Designing a minibinder against ribosomal protein bS6

The target is bS6, a protein of the small ribosomal subunit, here from Nitrospinaceae.

Target sequence: MRSYQSVLILKPDLDEGNVDQAVEKITALIQKHSGEVLRLEKWGKKRLAYKVKKNKFGYYLNIYHTCGAGEIPALEKEYKLMDVLIKFLVIVLDEKELERAMSRGTESGEEGEESKASDGEGEKEAKKEPVPAAS

The starting binder has 66 residues and meets the target with two helices.

Starting sequence: GEEEEEEENYTPEQRRELRRLKRKARRAFRRLERAMERGEEDEELDREFMKAMTEYETVKAEFSAQ

Modelled complex:
């Protein structure tokens, strides 16, 4: 069991409901591969430096999660099958990186509400506010 | 953790190159991430991350197609 960060870029033309559906599917895929979402951050739509699959923009998702060490290649293959994902990168986290990521949400928002990144705290837009996964 | 490289029967030289490229993309993303934490948008950091990410993906696909 190791910790990872999935940086996912979605097609920019998805409405909020479709983004939520994609998030639900990604979460289920992580769980299918013996993982758990620790923190999910919606960075929102950003201009891409160059077109990716004919898109000038992309919707960034930043997900911190666990996964069985041998399961990452299978998870990546499942990401490739999702039409809504135009790019992704899975990064292994060391302990310091994980601690930094989890403490960031505690500083900027309410603590302990790690399951609802898309709902946010209302004091800022939910897209940039990390949802703390740590207790 | 370079499980992806090890799963494809890459040569030792190919594994070293993929690890290097992935670390480069990781570093570029960390710079972008820190800028986002400061509330800054930096097109140069976006470009650097996308370039590094694309380079990694392209080389990985080439090594896998052999």
């Amino acid at each position: 069991m190791r910790s990872y960060q999935s940086v996912l870029i979605l097609k920019p033309d998805l409405d909020e409901g479709n983004v939520d559906q994609a998030v639900e599917k990604i979460t289920a895929l992580i769980q299918k591969h013996s993982g758990e979402v620790l923190r999910l951050e919606k960075w929102g739509k950003k201009r891409l430096a160059y077109k990716v699959k004919k898109n000038k923009f992309g919707y960034y998702l930043n997900i911190y999660h666990t996964c069985g060490a041998g399961e990452i290649p299978a998870l990546e293959k499942e990401y490739k099958l999702m039409d809504v994902l135009i790019k992704f990168l899975v990064i292994v986290l060391d302990e310091k990186e994980l601690e930094r990521a989890m403490s960031r949400g505690t500083e900027s928002g309410e603590e302990g509400e790690e399951s609802k990144a898309s709902d946010g705290e209302g004091e800022k837009e939910a897209k940039k506010e990390p949802v703390p996964a740590a207790s | 953790g370079e499980e992806e490289e090890e799963e494809e029967n890459y040569t030792p030289e190919q594994r070293r190159e993929l690890r290097r490229l992935k670390r480069k993309a990781r570093r570029a993303f960390r710079r972008l991430e820190r800028a986002m934490e400061r509330g800054e948008e930096d097109e140069e950091l976006d470009r650097e991350f996308m370039k590094a990410m694309t380079e990694y993906e392209t080389v990985k696909a080439e090594f896998s197609a052999q």

The site centres on the target's strands, which present the hydrophobic V7, W43, L89 and I91 beside the polar Q5, Y60, N62 and Y64. Around them lie a loop carrying A49 and Y50 and the charged K46, E76, K87, E97 and R104. Every structure and binding outcome here is computed from models of the complex, and none is measured. Each step edits the best design so far, called the reference, and is compared with it.

Step 1. The edits are R30F+M53L. In the binder's first helix, R30 hydrogen-bonds to target Q5 and forms a salt bridge with E97; in the second, M53 lies against target K87, F88 and L89. The variant is predicted to be affinity-enhancing and becomes the reference. F30 rests on target I91 and E97, L53 keeps K87 and L89, and binder E33 takes up a hydrogen bond to Q5. Covering hydrophobic surface with less flexible side chains may explain the gain, though neither edit can be credited alone.

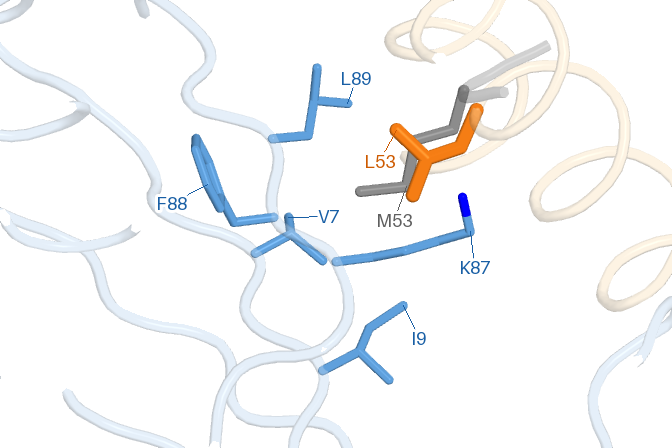
M53L beside target K87, F88 and L89, with the old side chain gray, the new one orange and target residues blue. Dashes in these pictures mark polar contacts in a single prediction; the description keeps to bonds found in a majority of the models.

Step 2. E7Q removes a charge from a binder loop residue that has no steady target contact. When binding is modelled, the result is parity with the reference, which stays. Q7 touches target P73, but this peripheral contact seems to add little.

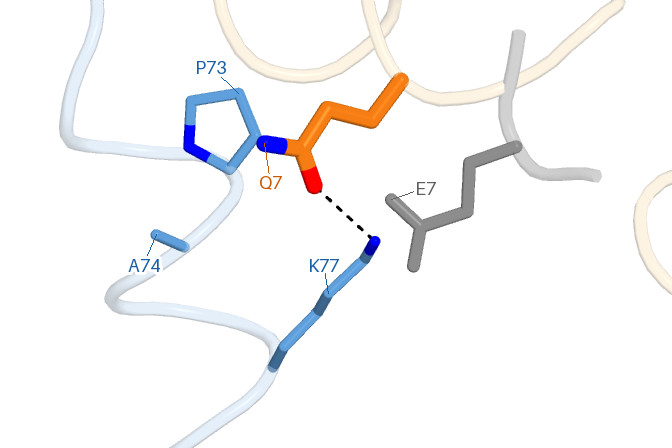
E7Q near target P73, A74 and K77, with the old binder laid onto the new pose.

Step 3. E33K reverses a charge in the first helix. Binder E33 hydrogen-bonds to target Q5, N62 and Y64, leans on W43 and pairs with R104, although it also sits near the target's acidic E41. The edit is a predicted loss for binding and is dropped. K33 keeps W43 and forms a salt bridge with target E41, but loses the hydrogen bonds and brings positive charge close to R104. Lysine cannot accept hydrogen bonds as a carboxylate does, and the new ion pair apparently fails to compensate.

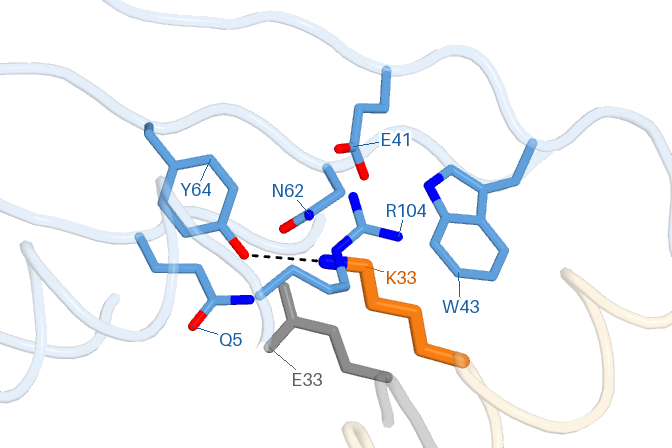
E33K among target Q5, E41, W43, N62, Y64 and R104.

Step 4. Next is E4Y, at a binder loop position with no lasting hold on the target. The predicted call is that it does nothing appreciable to binding, so the reference stands. Y4 reaches target I72 and P73, while binder L32 loses touch with target K46. As in step 2, a new contact from this end of the binder brings no evident benefit.

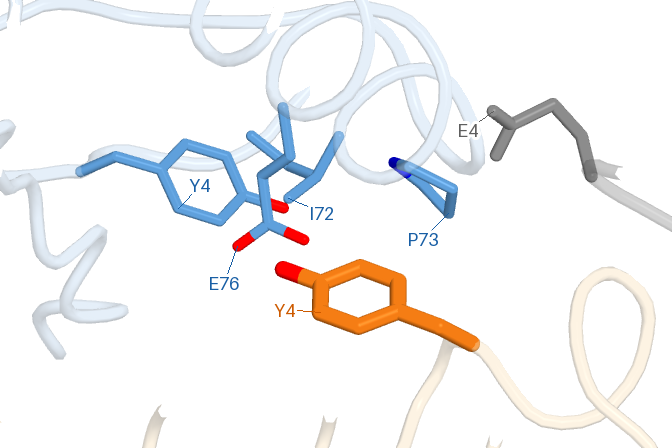
E4Y near target I72, P73 and E76, with the old binder laid onto the new pose.

Step 5. E37Y+F49Y puts a tyrosine in each helix. Binder E37 forms a salt bridge with target R104, and binder F49 sits against target V7 and Y60. Versus the reference, the variant is predicted to be by far the weaker binder, and it is discarded. Its placement on the target is too uncertain for new contacts to be read. Losing the ion pair or forcing a hydroxyl into a hydrophobic spot could each be costly, but the two cannot be separated.

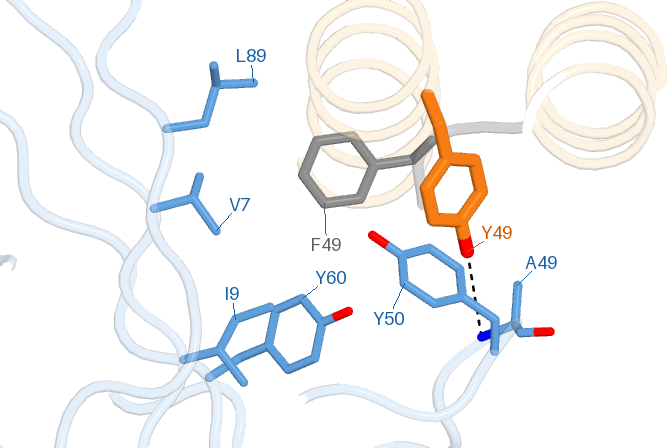
F49Y with target V7, I9, A49, Y50, Y60 and L89.

Step 6. F30R+Y56K replaces two binder rings with basic side chains. F30 contacts target I91 and E97, and Y56, in the second helix, covers target L89. In the model, the pair seems unfavorable to binding and is not kept. R30 regains its bonds to target Q5 and E97 and touches I91, while K56 only grazes L89. Poorer cover of that leucine is a plausible cause, though the return to arginine may contribute.

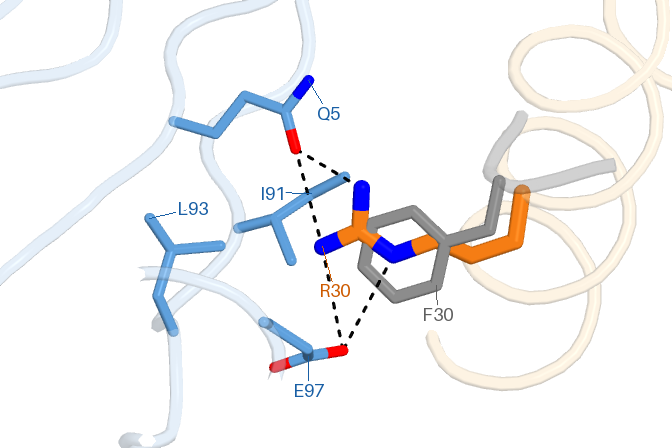
F30R with target Q5, I91, L93 and E97.

Step 7. The edits are E7P+F30I. Binder E7 has no steady partner, whereas F30 lies on target I91 and E97. The variant is predicted to be affinity-lowering, and the reference is unchanged. Neither P7 nor I30 holds a target contact. The shorter, branched isoleucine probably cannot reach I91 as phenylalanine and arginine do, but an effect of proline on the loop cannot be excluded.

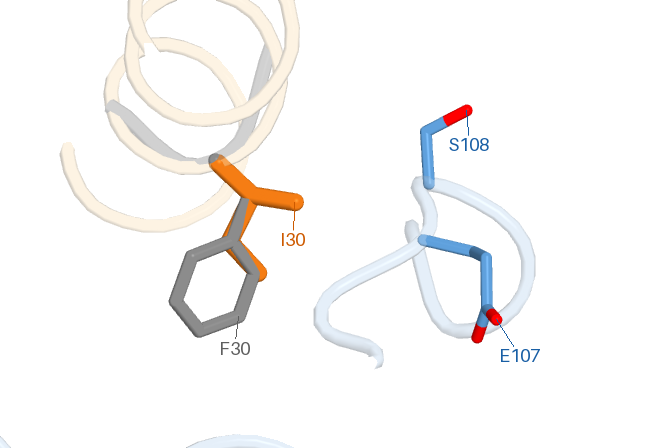
F30I with target E107 and S108, the old binder laid onto the new pose.

Step 8. R26Y+L32W adds aromatics to the first helix. Binder R26 rests on target I91 and pairs with E97, and binder L32 touches target W43 and K46. Modelled binding shows a large loss relative to the reference, and both edits are dropped. Y26 keeps I91 but cannot form the salt bridge. W32 extends to target Y60, while binder D46 loses its bridge to target K46. The missing ion pairs, the bulk of tryptophan, or both may be responsible.

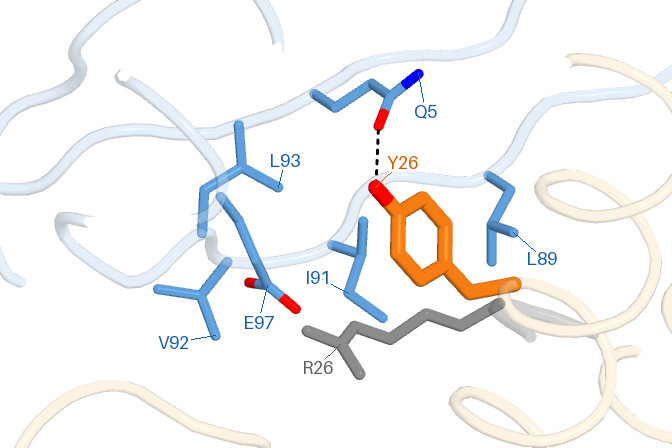
R26Y with target Q5, L89, I91, V92, L93 and E97.

Step 9. F30R+L32F moves a phenylalanine along the first helix. Binder F30 touches target I91 and E97, and L32 touches target W43 and K46. The combination is predicted to be binding-neutral and is not carried forward. R30 again engages target Q5, I91 and E97, while F32 just brushes W43, K46 and Y60. Either both edits matter little here, or their effects cancel.

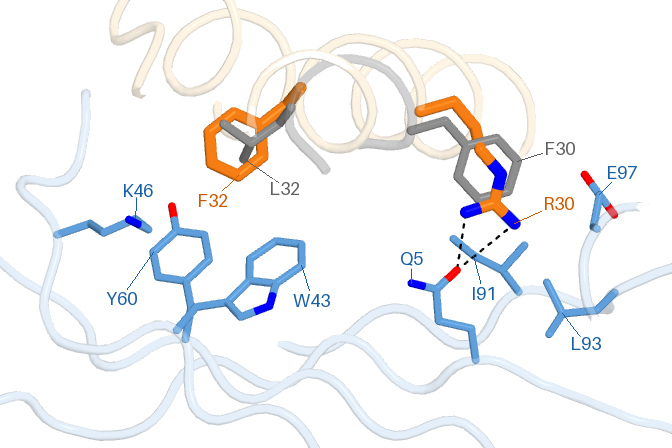
F30R+L32F with target Q5, W43, K46, Y60, I91 and E97.

Step 10. L53A trims the second-helix leucine that lies against target K87 and L89. The prediction is that it reduces binding, so leucine stays. A53 loses L89 and scarcely reaches K87, and binder D46 loses its salt bridge to target K46. This single edit suggests that position 53 needs enough hydrophobic bulk to fill the space over the target's strand.

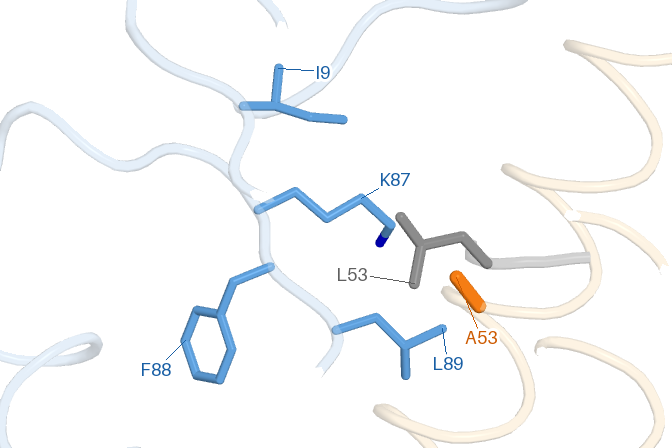
L53A with target I9, K87, F88 and L89.

Step 11. E41D+D46E shortens one binder acid and lengthens another. Binder E41, in the loop between the helices, has no steady contact, and binder D46, in the second helix, pairs with target K46. Versus the reference, this variant is probably the stronger binder, and it takes over as the reference. D41 now forms the bridge to target K46. E46 lies against target L48 and hydrogen-bonds to Y60 and the backbone of A49. The edits may cooperate, with one holding the lysine while the other reaches new partners, but neither is tested alone.

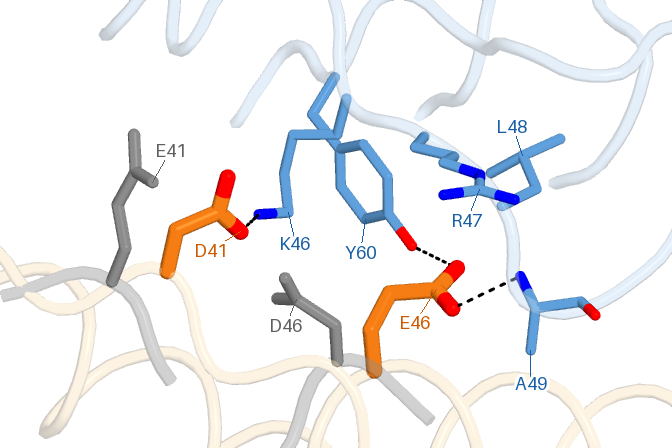
E41D+D46E with target K46, R47, L48, A49 and Y60.

Step 12. L32F is now made by itself, in a reference where binder L32 touches only target W43. In the model it seems favorable to binding, and it is carried forward. F32 spans target W43, K46 and Y60, and binder K22 gains a salt bridge with target E76. The ring probably fills this aromatic patch better than leucine. Reach alone is no guarantee: tryptophan meets the same residues in step 8, and phenylalanine brings no net gain in step 9, though both come with another edit and an earlier reference.

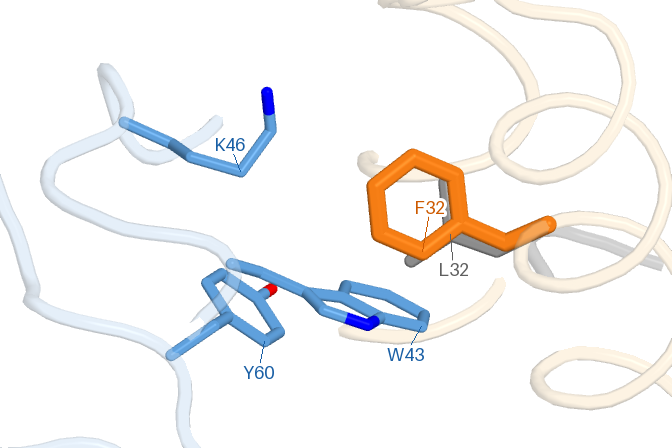
L32F with target W43, K46 and Y60.

Step 13. M36F changes a first-helix methionine that lies against target W43 and K46. The variant is predicted to be affinity-preserving, and the reference keeps methionine. F36 holds W43 but loses K46. Either hydrophobic side chain appears adequate beside the tryptophan, with no evident reward for a ring.

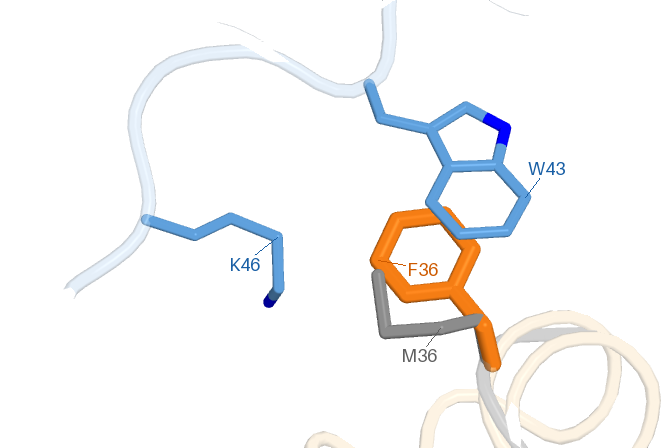
M36F with target W43 and K46.

Step 14. E57F replaces a second-helix glutamate that forms a salt bridge with target K87. When binding is computed, the result is a loss relative to the reference, and the edit is dropped. F57 touches target F88, but the bridge is gone, as is the hydrogen bond from binder T54 to K87. An aromatic contact seems a poor exchange for polar partners around this lysine.

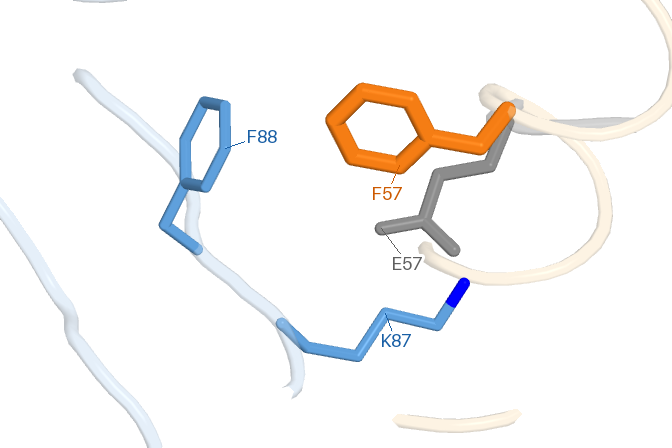
E57F with target K87 and F88, the old binder laid onto the new pose.

Step 15. A25V enlarges a first-helix alanine that only skims target L89. The edit is predicted to be binding-neutral, so alanine stays. V25 makes fuller contact with L89, but binder F49 trades target V7 for L89, and binder K22 loses its bridge to target E76. These changes may offset one another.

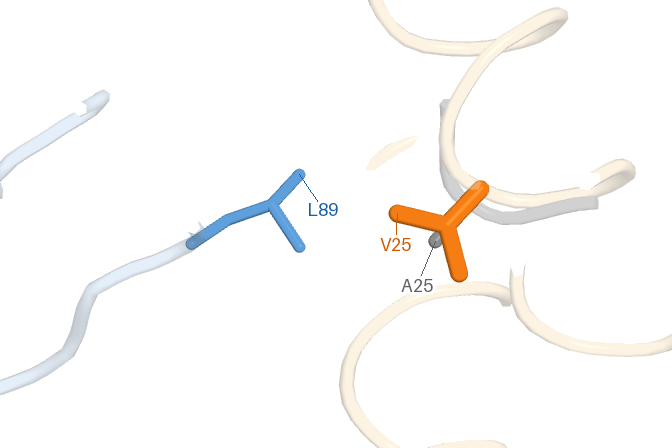
A25V beside target L89.

Step 16. E33Q swaps an acid for its amide. Binder E33 hydrogen-bonds to target Q5, N62 and Y64, touches W43 and pairs with R104. The predicted call is no real change in binding, and glutamate is retained. Q33 keeps target Q5, Y64 and W43 while giving up N62 and the salt bridge. Read with step 3, this suggests that negative charge is dispensable here, provided the side chain keeps hydrogen bonds and is not positive.

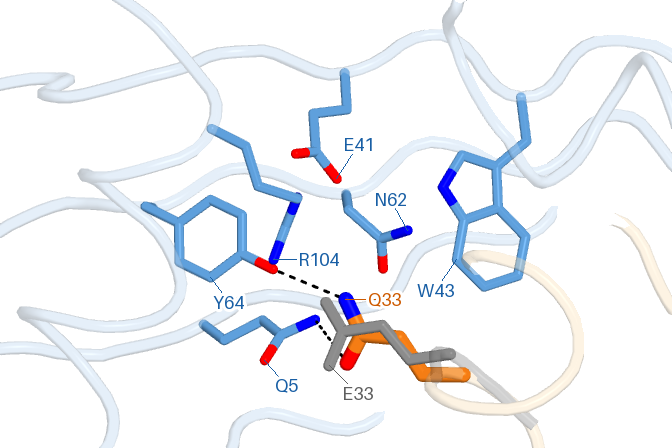
E33Q among target Q5, E41, W43, N62, Y64 and R104.

Step 17. T54D introduces an acid in the second helix, where binder T54 hydrogen-bonds to target Y50 and K87. Versus the reference, the variant is probably the stronger binder, and it becomes the new reference. D54 keeps the bond to Y50 and forms a salt bridge with K87. Binder R26 also gains a hydrogen bond to the backbone of target V92, although binder F32 loses target K46. A second acid beside the lysine is the likely benefit, in keeping with step 14.

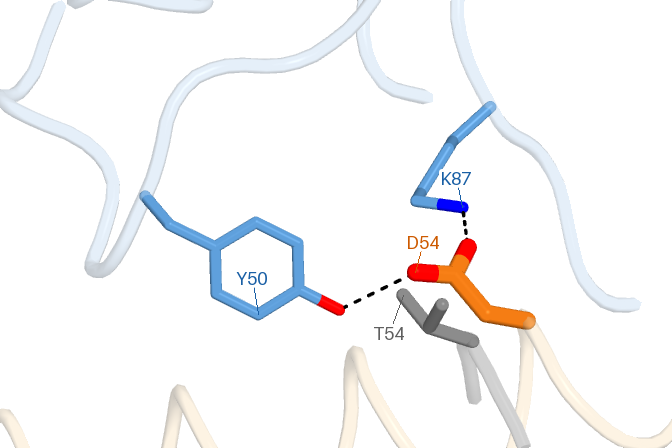
T54D with target Y50 and K87.

The best design overall carries R30F+L32F+E41D+D46E+M53L+T54D. It is predicted to bind far better than the start, with a confidently modelled interface.

Final sequence: GEEEEEEENYTPEQRRELRRLKRKARRAFFRFERAMERGEDDEELEREFMKALDEYETVKAEFSAQ

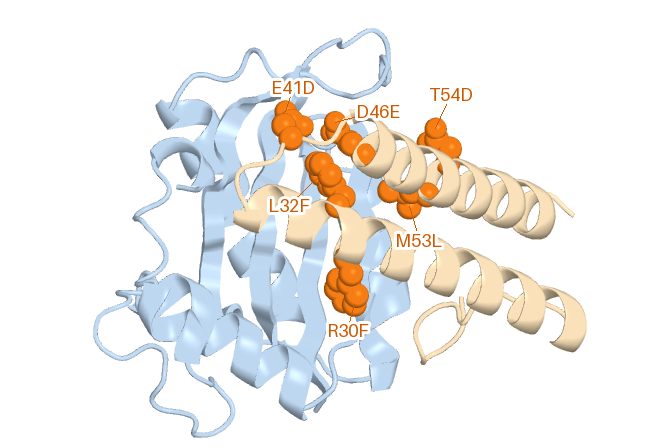
The final complex, with the target pale blue, the binder pale orange and side chains that differ from the start as orange spheres.

The predictions favor a hydrophobic centre with well-matched polar partners around it. In the centre, binder F29 covers target V7, W43 and I91, F30 adds to I91, and L53 covers L89. Phenylalanine suits binder position 32 near target Y60, while position 36 accepts methionine or phenylalanine against W43.

Around this, the models favor acids at binder 54 and 57 for target K87, and aspartate at 41 together with glutamate at 46 for target K46 and its neighbouring loop. Binder position 33 wants a hydrogen-bonding partner for target Q5 and Y64, either glutamate or glutamine. Binder R26 and E37 keep their salt bridges to target E97 and R104, though their worth is inferred only from paired edits.

The predictions argue against lysine at binder 33, alanine at 53 and a ring in place of the acid at 57. R26Y+L32W and E37Y+F49Y, which each give up a salt bridge and add bulk, fare especially poorly, and new contacts from binder positions 4 and 7 offer no predicted gain.